Q: A phenylalanine on one of the target's helices sits in the middle of this site. The target is a bacterial DNA binding HTH (helix-turn-helix) domain-containing protein, and the binder is a nanobody.

Target: MLAEGRSGISSGPLDDIPAMDTVISDHIRRVLGFTKGRVHGKCGAADILRMNPSTLRYRMDKLGLTYGKNYRK

Starting binder: QVQLQESGGGVVGPGGSLRLACAFSGRTDGFIAAAWFRQTPGEERDFVAAISKDSTDASYGDFVEGRFTITRDNAKNTVNLQMNFLKPEDTADYYCAALFREPSGYFETYWGQGTQVTVSS

The predicted pose of the binder on its target:
Amino acid sequence: MLAEGRSGISSGPLDDIPAMDTVISDHIRRVLGFTKGRVHGKCGAADILRMNPSTLRYRMDKLGLTYGKNYRK
Amino acid sequence: QVQLQESGGGVVGPGGSLRLACAFSGRTDGFIAAAWFRQTPGEERDFVAAISKDSTDASYGDFVEGRFTITRDNAKNTVNLQMNFLKPEDTADYYCAALFREPSGYFETYWGQGTQVTVSS
């Protein structure tokens, strides 16, 4: 059973809080699914996320996300 | 929760016109944007057009060259693609997609099954 430790306490929602980069990556990835990797332009990922396209590309590069022509993977 | 149904595909000669429709059913709250994509065998889906919930702001793939128009009919919960001056290169399966904000706050994309457009003499 769960030990009285930080890693196993309560098994509640707080125990399942993902790392910030994981949350950010998932959020971006869901939008990229809709745009099929398109970043710029109206209804592109940056527009939907209300970010500057260059800033979004930088964030995606740091997070290891694929976009643009390489998205199809 | 959300279901998309495309219609309006068919066979048409070069220079002809078709009007595709994408009807949404199920949940109506949370809609953010809709888009059309097209796909030929062995290729990835190409972006055709997109329109947001707020409106008249639309975007188009470069190959559209002013020939297609995406519109939204809020009363009918439909998104339409008017396709004029069709070329053989426009032959493809056309897919509708809709982006919704789920109650959890995450985005979710719903896809239709596709409708075939064939442009041939």

What surrounds that phenylalanine?

A: Numbering each chain sequentially, with no antibody scheme, it is the target's Phe34, and the binder's Ala33, Ala35, Ala97, Leu99 and Thr109 enclose it. CDR3 also meets the target's His27, Arg30, Val31 and Ile48, CDR2 meets its Lys42 and Cys43, and the framework its Thr35, Lys36 and Arg38. All structures and binding effects here are computed, not measured.

Q: The starting binder is the parent sequence, and each step changes the best design so far. Its Ala33 in CDR1 and Thr109 in CDR3 both touch the target's Phe34. How would A33L with T109Y alter engagement?

A: The pair is predicted to weaken it greatly. No reliable complex emerges. Both side chains grow, which may crowd the ring, but their effects cannot be separated.

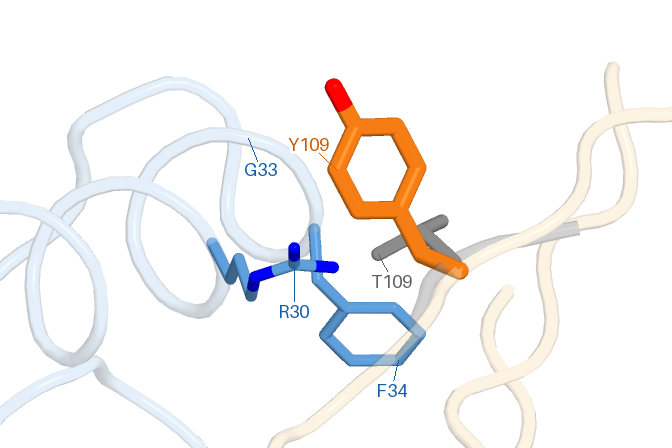
T109Y near the target's Arg30, Gly33 and Phe34, with the old side chain gray, the new one orange and the target blue. The close-ups each come from a single predicted structure, whose polar contacts are dashed; the discussion ignores those that don't recur across predictions.

Q: The binder's Ala50 in CDR2 rests on the target's Cys43, and Leu99 in CDR3 on its Phe34 and Ile48. Would A50L with L99H hurt how it sticks?

A: Yes, it's predicted to hurt badly. The binder finds no dependable placement. Leucine may be too large at 50, or histidine too polar for the hydrophobic patch at 99.

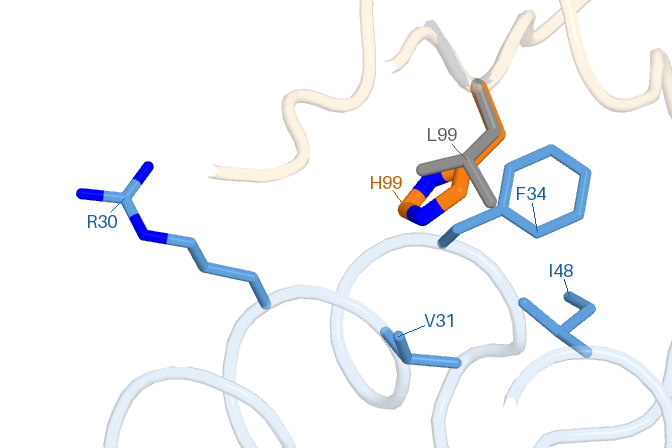
L99H, laid onto the parent's pose, near the target's Phe34 and Ile48.

Q: Ser52, in CDR2, only grazes the target's Cys43. Would the S52V variant bind more weakly than the parent sequence, or more strongly?

A: More weakly, by prediction. Val52 settles against Cys43 and the binder's Ser55 gains a hydrogen bond to the target's Lys42, but its Phe107 leaves the target's Ile48. A larger side chain here may nudge the whole binder, trading one contact for another.

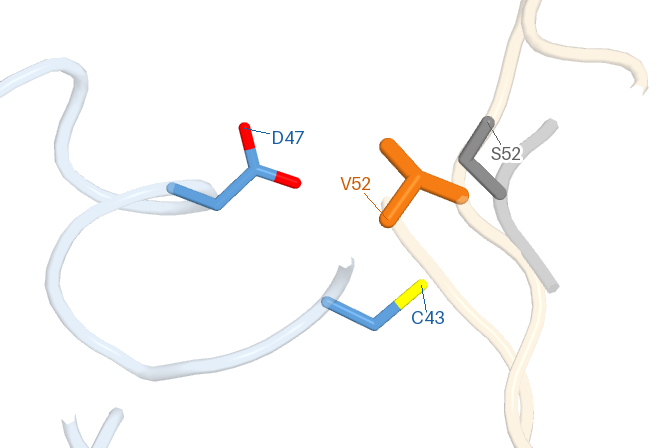
S52V beside the target's Cys43 and Asp47.

Q: The binder's Ala50 touches the target's Cys43, and Ala97 in CDR3 touches its Phe34. Does A50Y with A97V favour binding or disfavour it?

A: The prediction strongly disfavours it. No trustworthy pose results. Alanine lets surfaces approach closely, and either larger residue could hold them apart.

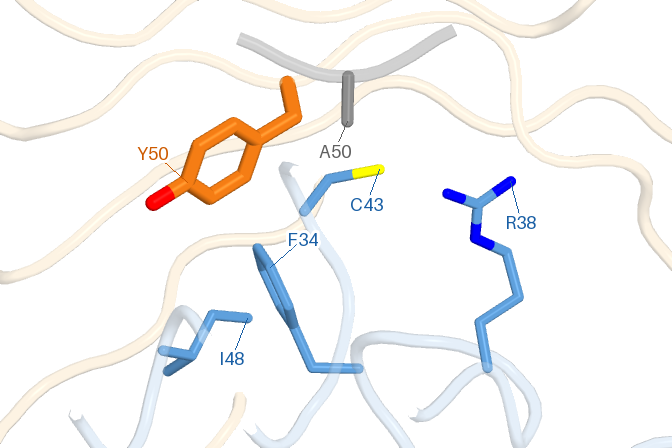
A50Y among the target's Phe34, Arg38, Cys43 and Ile48.

Q: Tyr106, in CDR3, lies against the target's Arg30. Does the Y106R variant lose affinity?

A: No, it gains predicted affinity, and Y106R joins the parent sequence. Arg106 keeps contact with Arg30 and forms a salt bridge with the target's Asp26. That pairing plausibly outweighs the cost of bringing positive charges together.

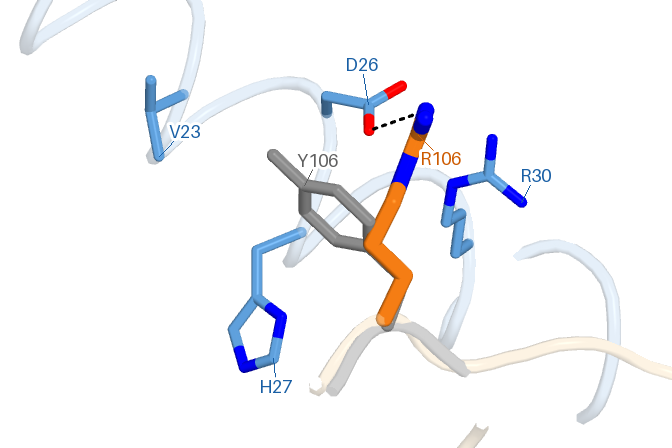
Y106R near the target's Asp26, His27 and Arg30.

Q: In this parent's CDR2, Asp54 just brushes the target's Arg50, and Asp57 its Lys42. Is binding worse or better with D54Q and D57W?

A: Much worse, as modelled. The complex has no credible arrangement. Both changes remove negative charge near basic target residues, which could matter even without close contact. Tryptophan also adds considerable bulk.

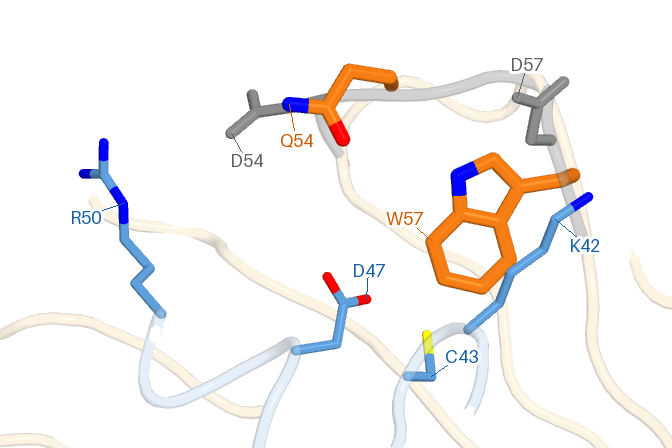
D57W and D54Q near the target's Lys42, Cys43 and Arg50.

Q: The binder's Ala34 in CDR1 hardly reaches the target's Phe34, and Ile51 in CDR2 hardly reaches its Cys43. How would A34T with I51M alter engagement?

A: Predicted engagement stays about the same, so the parent sequence stands. Both new residues remain marginal contacts, probably because these side chains point largely away from the target.

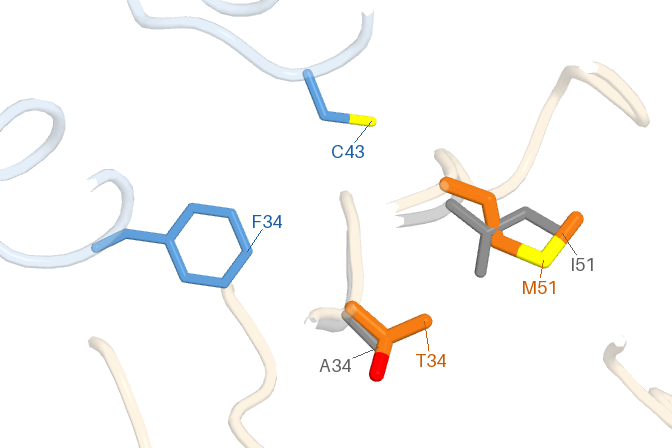
A34T and I51M with the target's Phe34 and Cys43.

Q: Thr109, in CDR3, borders the target's Phe34. Would T109L alone hurt how the binder sticks?

A: Yes, it's predicted to hurt a great deal. Leu109 touches the target's Gly33 as well as Phe34, but the binder's Ala97 loses Phe34 and its Phe107 loses the target's Ile48. The longer side chain seems to prop the interface open, as tyrosine may have done earlier.

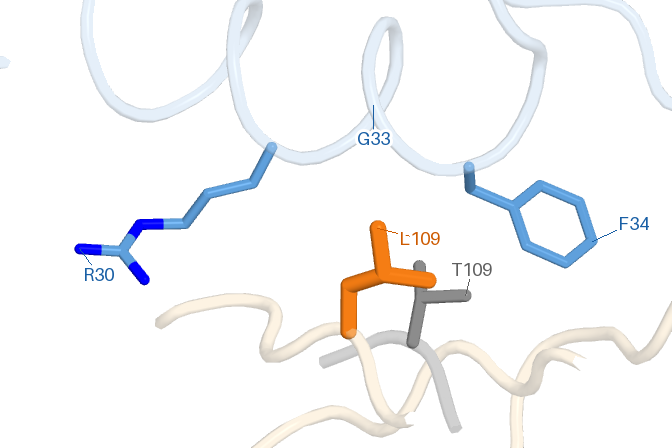
T109L beside the target's Arg30, Gly33 and Phe34.

Q: The binder's Ala35 in CDR1 contacts the target's Phe34, while Ser52 skims its Lys42 and Cys43. Would A35V with S52N bind more weakly than the parent sequence, or more strongly?

A: More weakly, the prediction says. Val35 still meets Phe34 and Asn52 moves against Cys43, but the binder's Ala97 loses the ring. Valine may displace it slightly, though the change at 52 could also be responsible.

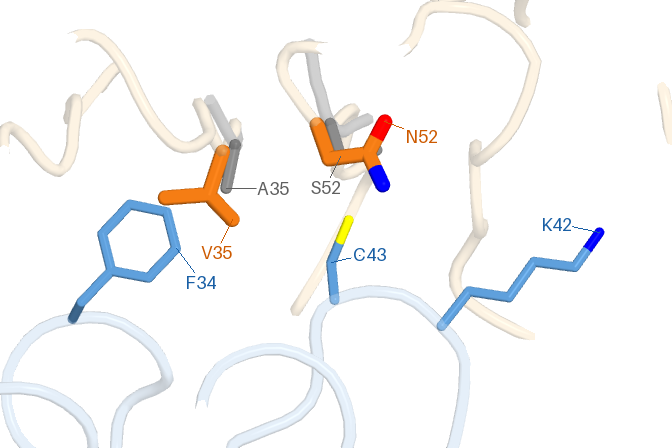
S52N and A35V near the target's Phe34, Lys42 and Cys43.

Q: The binder's Asp57 lightly touches the target's Lys42, and Leu99 spans its Phe34 and Ile48. Does D57Y with L99G favour binding or disfavour it?

A: It heavily disfavours predicted binding. Tyr57 lies along Lys42, but Gly99 scarcely reaches Phe34. The binder's Phe107 shifts against the target's Arg30 and Phe34, giving up His27 and its backbone hydrogen bond to Arg30. Removing leucine probably leaves a hollow that rearranges CDR3, and the lost charge at 57 may contribute.

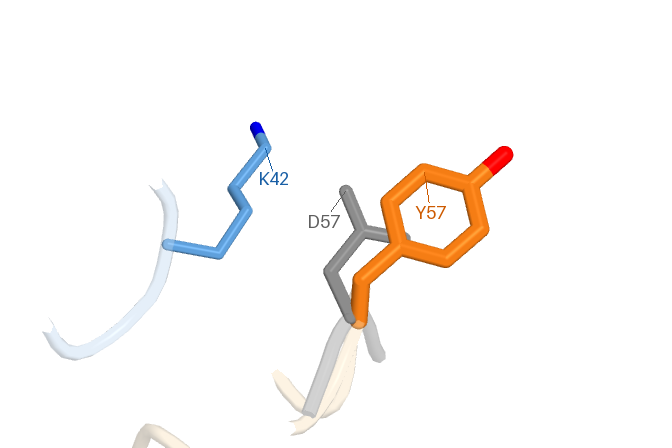
D57Y beside the target's Lys42, with the old binder laid onto the new pose.

Q: The binder's Ala34 is at the fringe of the target's Phe34, and Ala97 is right against it. Does the variant with A34I and A97Y lose affinity?

A: Yes, much of its predicted affinity. Ile34 stays peripheral. Tyr97 contacts the target's Gly33 and Phe34 and hydrogen bonds to the Gly33 backbone. However, the binder's Thr109 loses Phe34, and its Phe107 trades the target's Ile48 for packing against Arg30. Tyrosine appears to make its contacts at its neighbours' expense, though it is not tested alone.

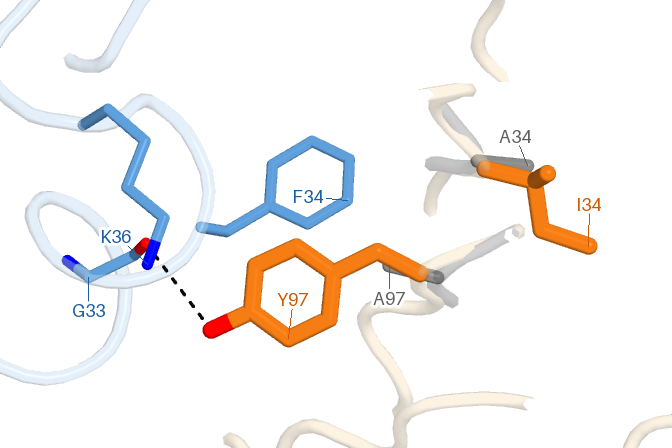
A97Y and A34I near the target's Gly33, Phe34 and Lys36, with the old binder laid onto the new pose.

Q: In CDR3, Ala98 makes only glancing contact with the target's Phe34, while Leu99 covers it and Ile48. Is binding worse or better with A98L and L99V?

A: Far worse, by prediction. No convincing complex forms. Valine may be too short to span the patch, or leucine at 98 may distort the loop.

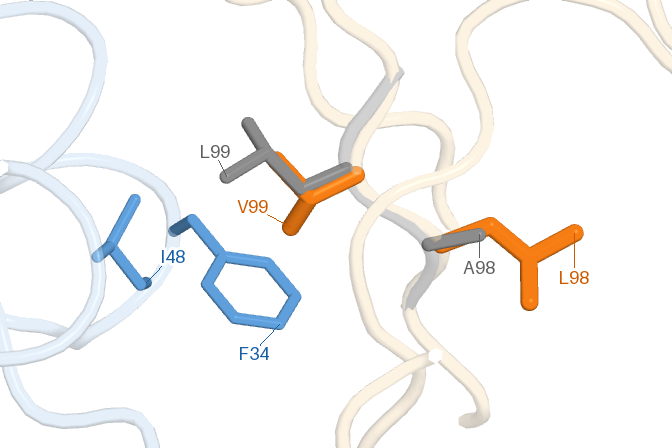
L99V and A98L, laid onto the parent's pose, near the target's Phe34 and Ile48.

Q: Ser59 in CDR2 touches the target's Lys42. Phe107 in CDR3 touches its His27, Val31 and Ile48, with a backbone hydrogen bond to Arg30. How would S59E with F107P alter engagement?

A: They strengthen predicted engagement, and both join Y106R in the parent sequence. Glu59 contacts the target's Gly41 and Lys42 and hydrogen bonds to the Lys42 backbone. Pro107 sits against His27, Arg30 and Val31, without the Ile48 contact or the hydrogen bond. Glutamate may suit this basic loop and proline may stiffen CDR3, but neither can be credited separately.

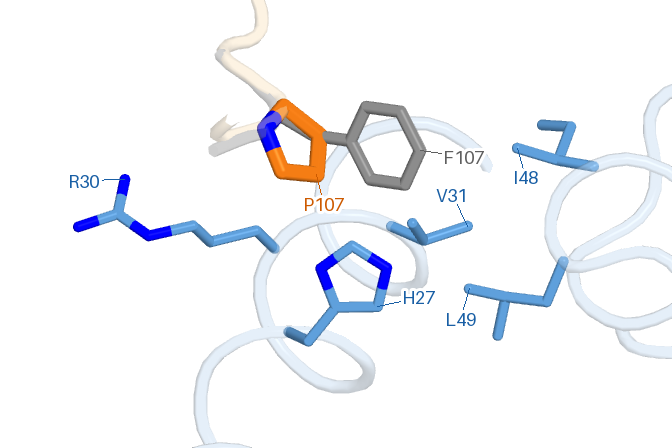
F107P near the target's His27, Arg30, Val31 and Ile48.

Q: The binder's Ala33 touches the target's Phe34, and Asp57 now rests against its Lys42. Would A33L with D57S hurt how it sticks?

A: Yes, it's predicted to hurt severely. The pose is too uncertain to read. Crowding at 33 and lost negative charge at 57 would each fit earlier steps, but neither change is isolated.

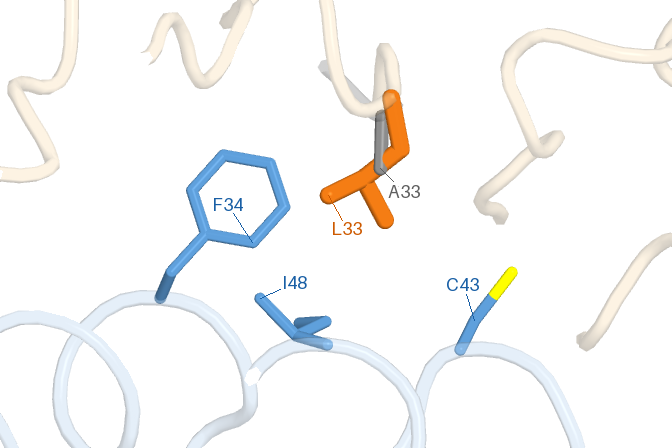
A33L near the target's Phe34, Cys43 and Ile48.

Q: In CDR3, Leu99 contacts the target's Phe34 and Ile48, and Glu108 forms a salt bridge with its Arg30. Would L99F with E108I bind more weakly than the parent sequence, or more strongly?

A: Far more weakly, as computed. No reliable placement appears. Isoleucine cannot keep the salt bridge, and phenylalanine, although hydrophobic, may be the wrong shape for leucine's space.

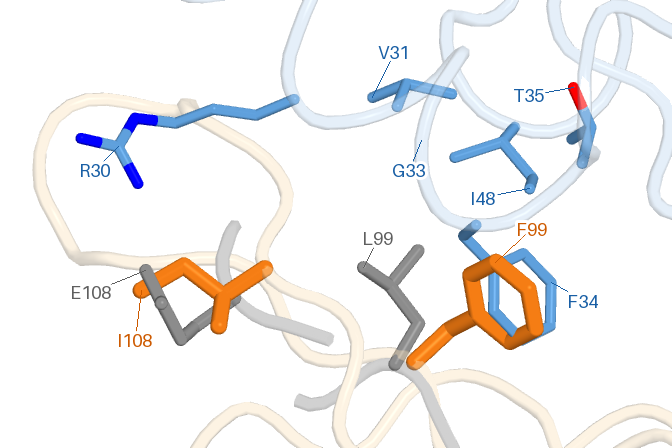
L99F and E108I, laid onto the parent's pose, near the target's Arg30, Phe34 and Ile48.

Q: The binder's Arg106 lies against the target's like-charged Arg30, and Pro107 against its His27, Arg30 and Val31. Does R106E with P107Q favour binding or disfavour it?

A: The prediction sharply disfavours it. There is no dependable complex to inspect. Glutamate could complement Arg30 but might repel the target's Asp26, while glutamine gives up proline's rigidity and nonpolar surface.

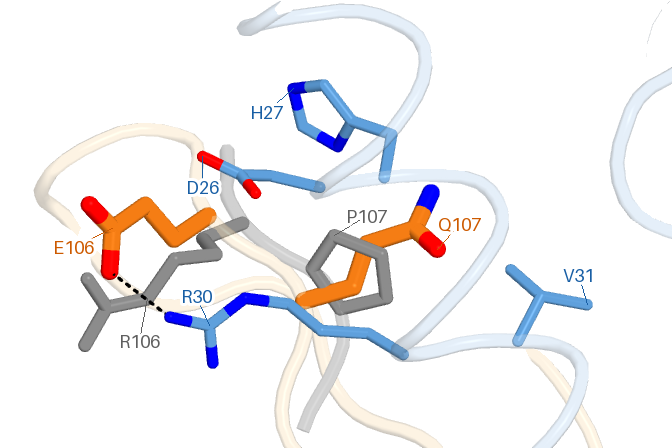
P107Q and R106E near the target's Asp26, His27, Arg30 and Val31.

Q: The binder's Ser52 grazes the target's Cys43, and Pro107 nestles among its His27, Arg30 and Val31. Does the variant with S52V and P107K lose affinity?

A: Yes, the predicted loss is large. The binder has no well-defined position. S52V was already unfavourable alone, and lysine probably adds unwelcome flexibility and positive charge beside Arg30.

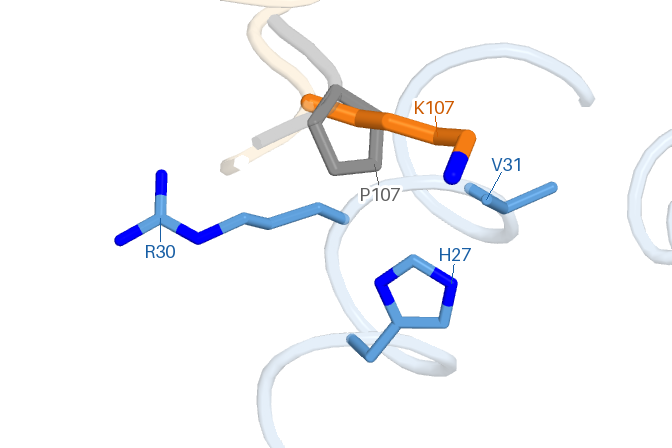
P107K beside the target's His27, Arg30 and Val31.

Q: Which design is best overall?

A: The one carrying S59E, Y106R and F107P. It is predicted to bind far better than the starting binder, with a confidently modelled interface.

Final binder: QVQLQESGGGVVGPGGSLRLACAFSGRTDGFIAAAWFRQTPGEERDFVAAISKDSTDAEYGDFVEGRFTITRDNAKNTVNLQMNFLKPEDTADYYCAALFREPSGRPETYWGQGTQVTVSS

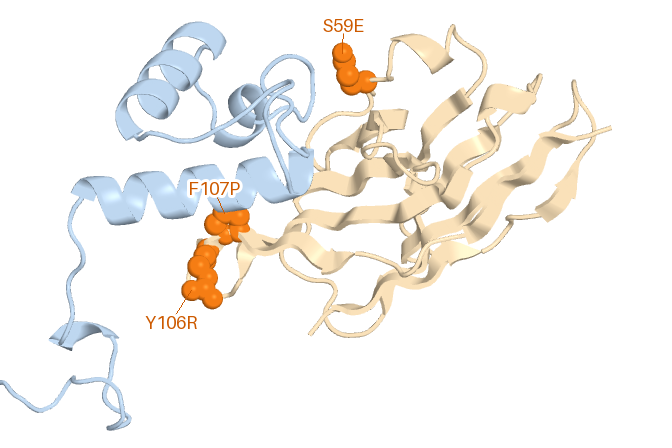
The whole final complex, with the target pale blue, the binder pale orange and the changed side chains as orange spheres.

Q: What does this target want from a binder?

A: The predictions favour a close-fitting pocket around the target's Phe34: alanines at binder positions 33, 35 and 97, threonine at 109, and leucine at 99 reaching across to the target's Ile48. Every variant altering that pocket fares worse, though only T109L does so as a lone change.

Along the helix bearing the target's Arg30, they favour the binder's Arg106, a compact Pro107, and Glu108 for its salt bridge. Arg106's own bridge to the target's Asp26 is absent from the final model, so that explanation remains tentative.

Near the target's Lys42 and Cys43, they favour acidic side chains at binder positions 57 and 59 and small ones at 50 and 52. The framework's Phe37, Phe47 and Trp111 support the contact with the target's Thr35, Lys36 and Arg38, but go untested.

The predictions argue against adding bulk around the target's Phe34, replacing the binder's Leu99, or removing acids that face the target's basic residues. A new contact is of little use here if it displaces the ones already holding the interface.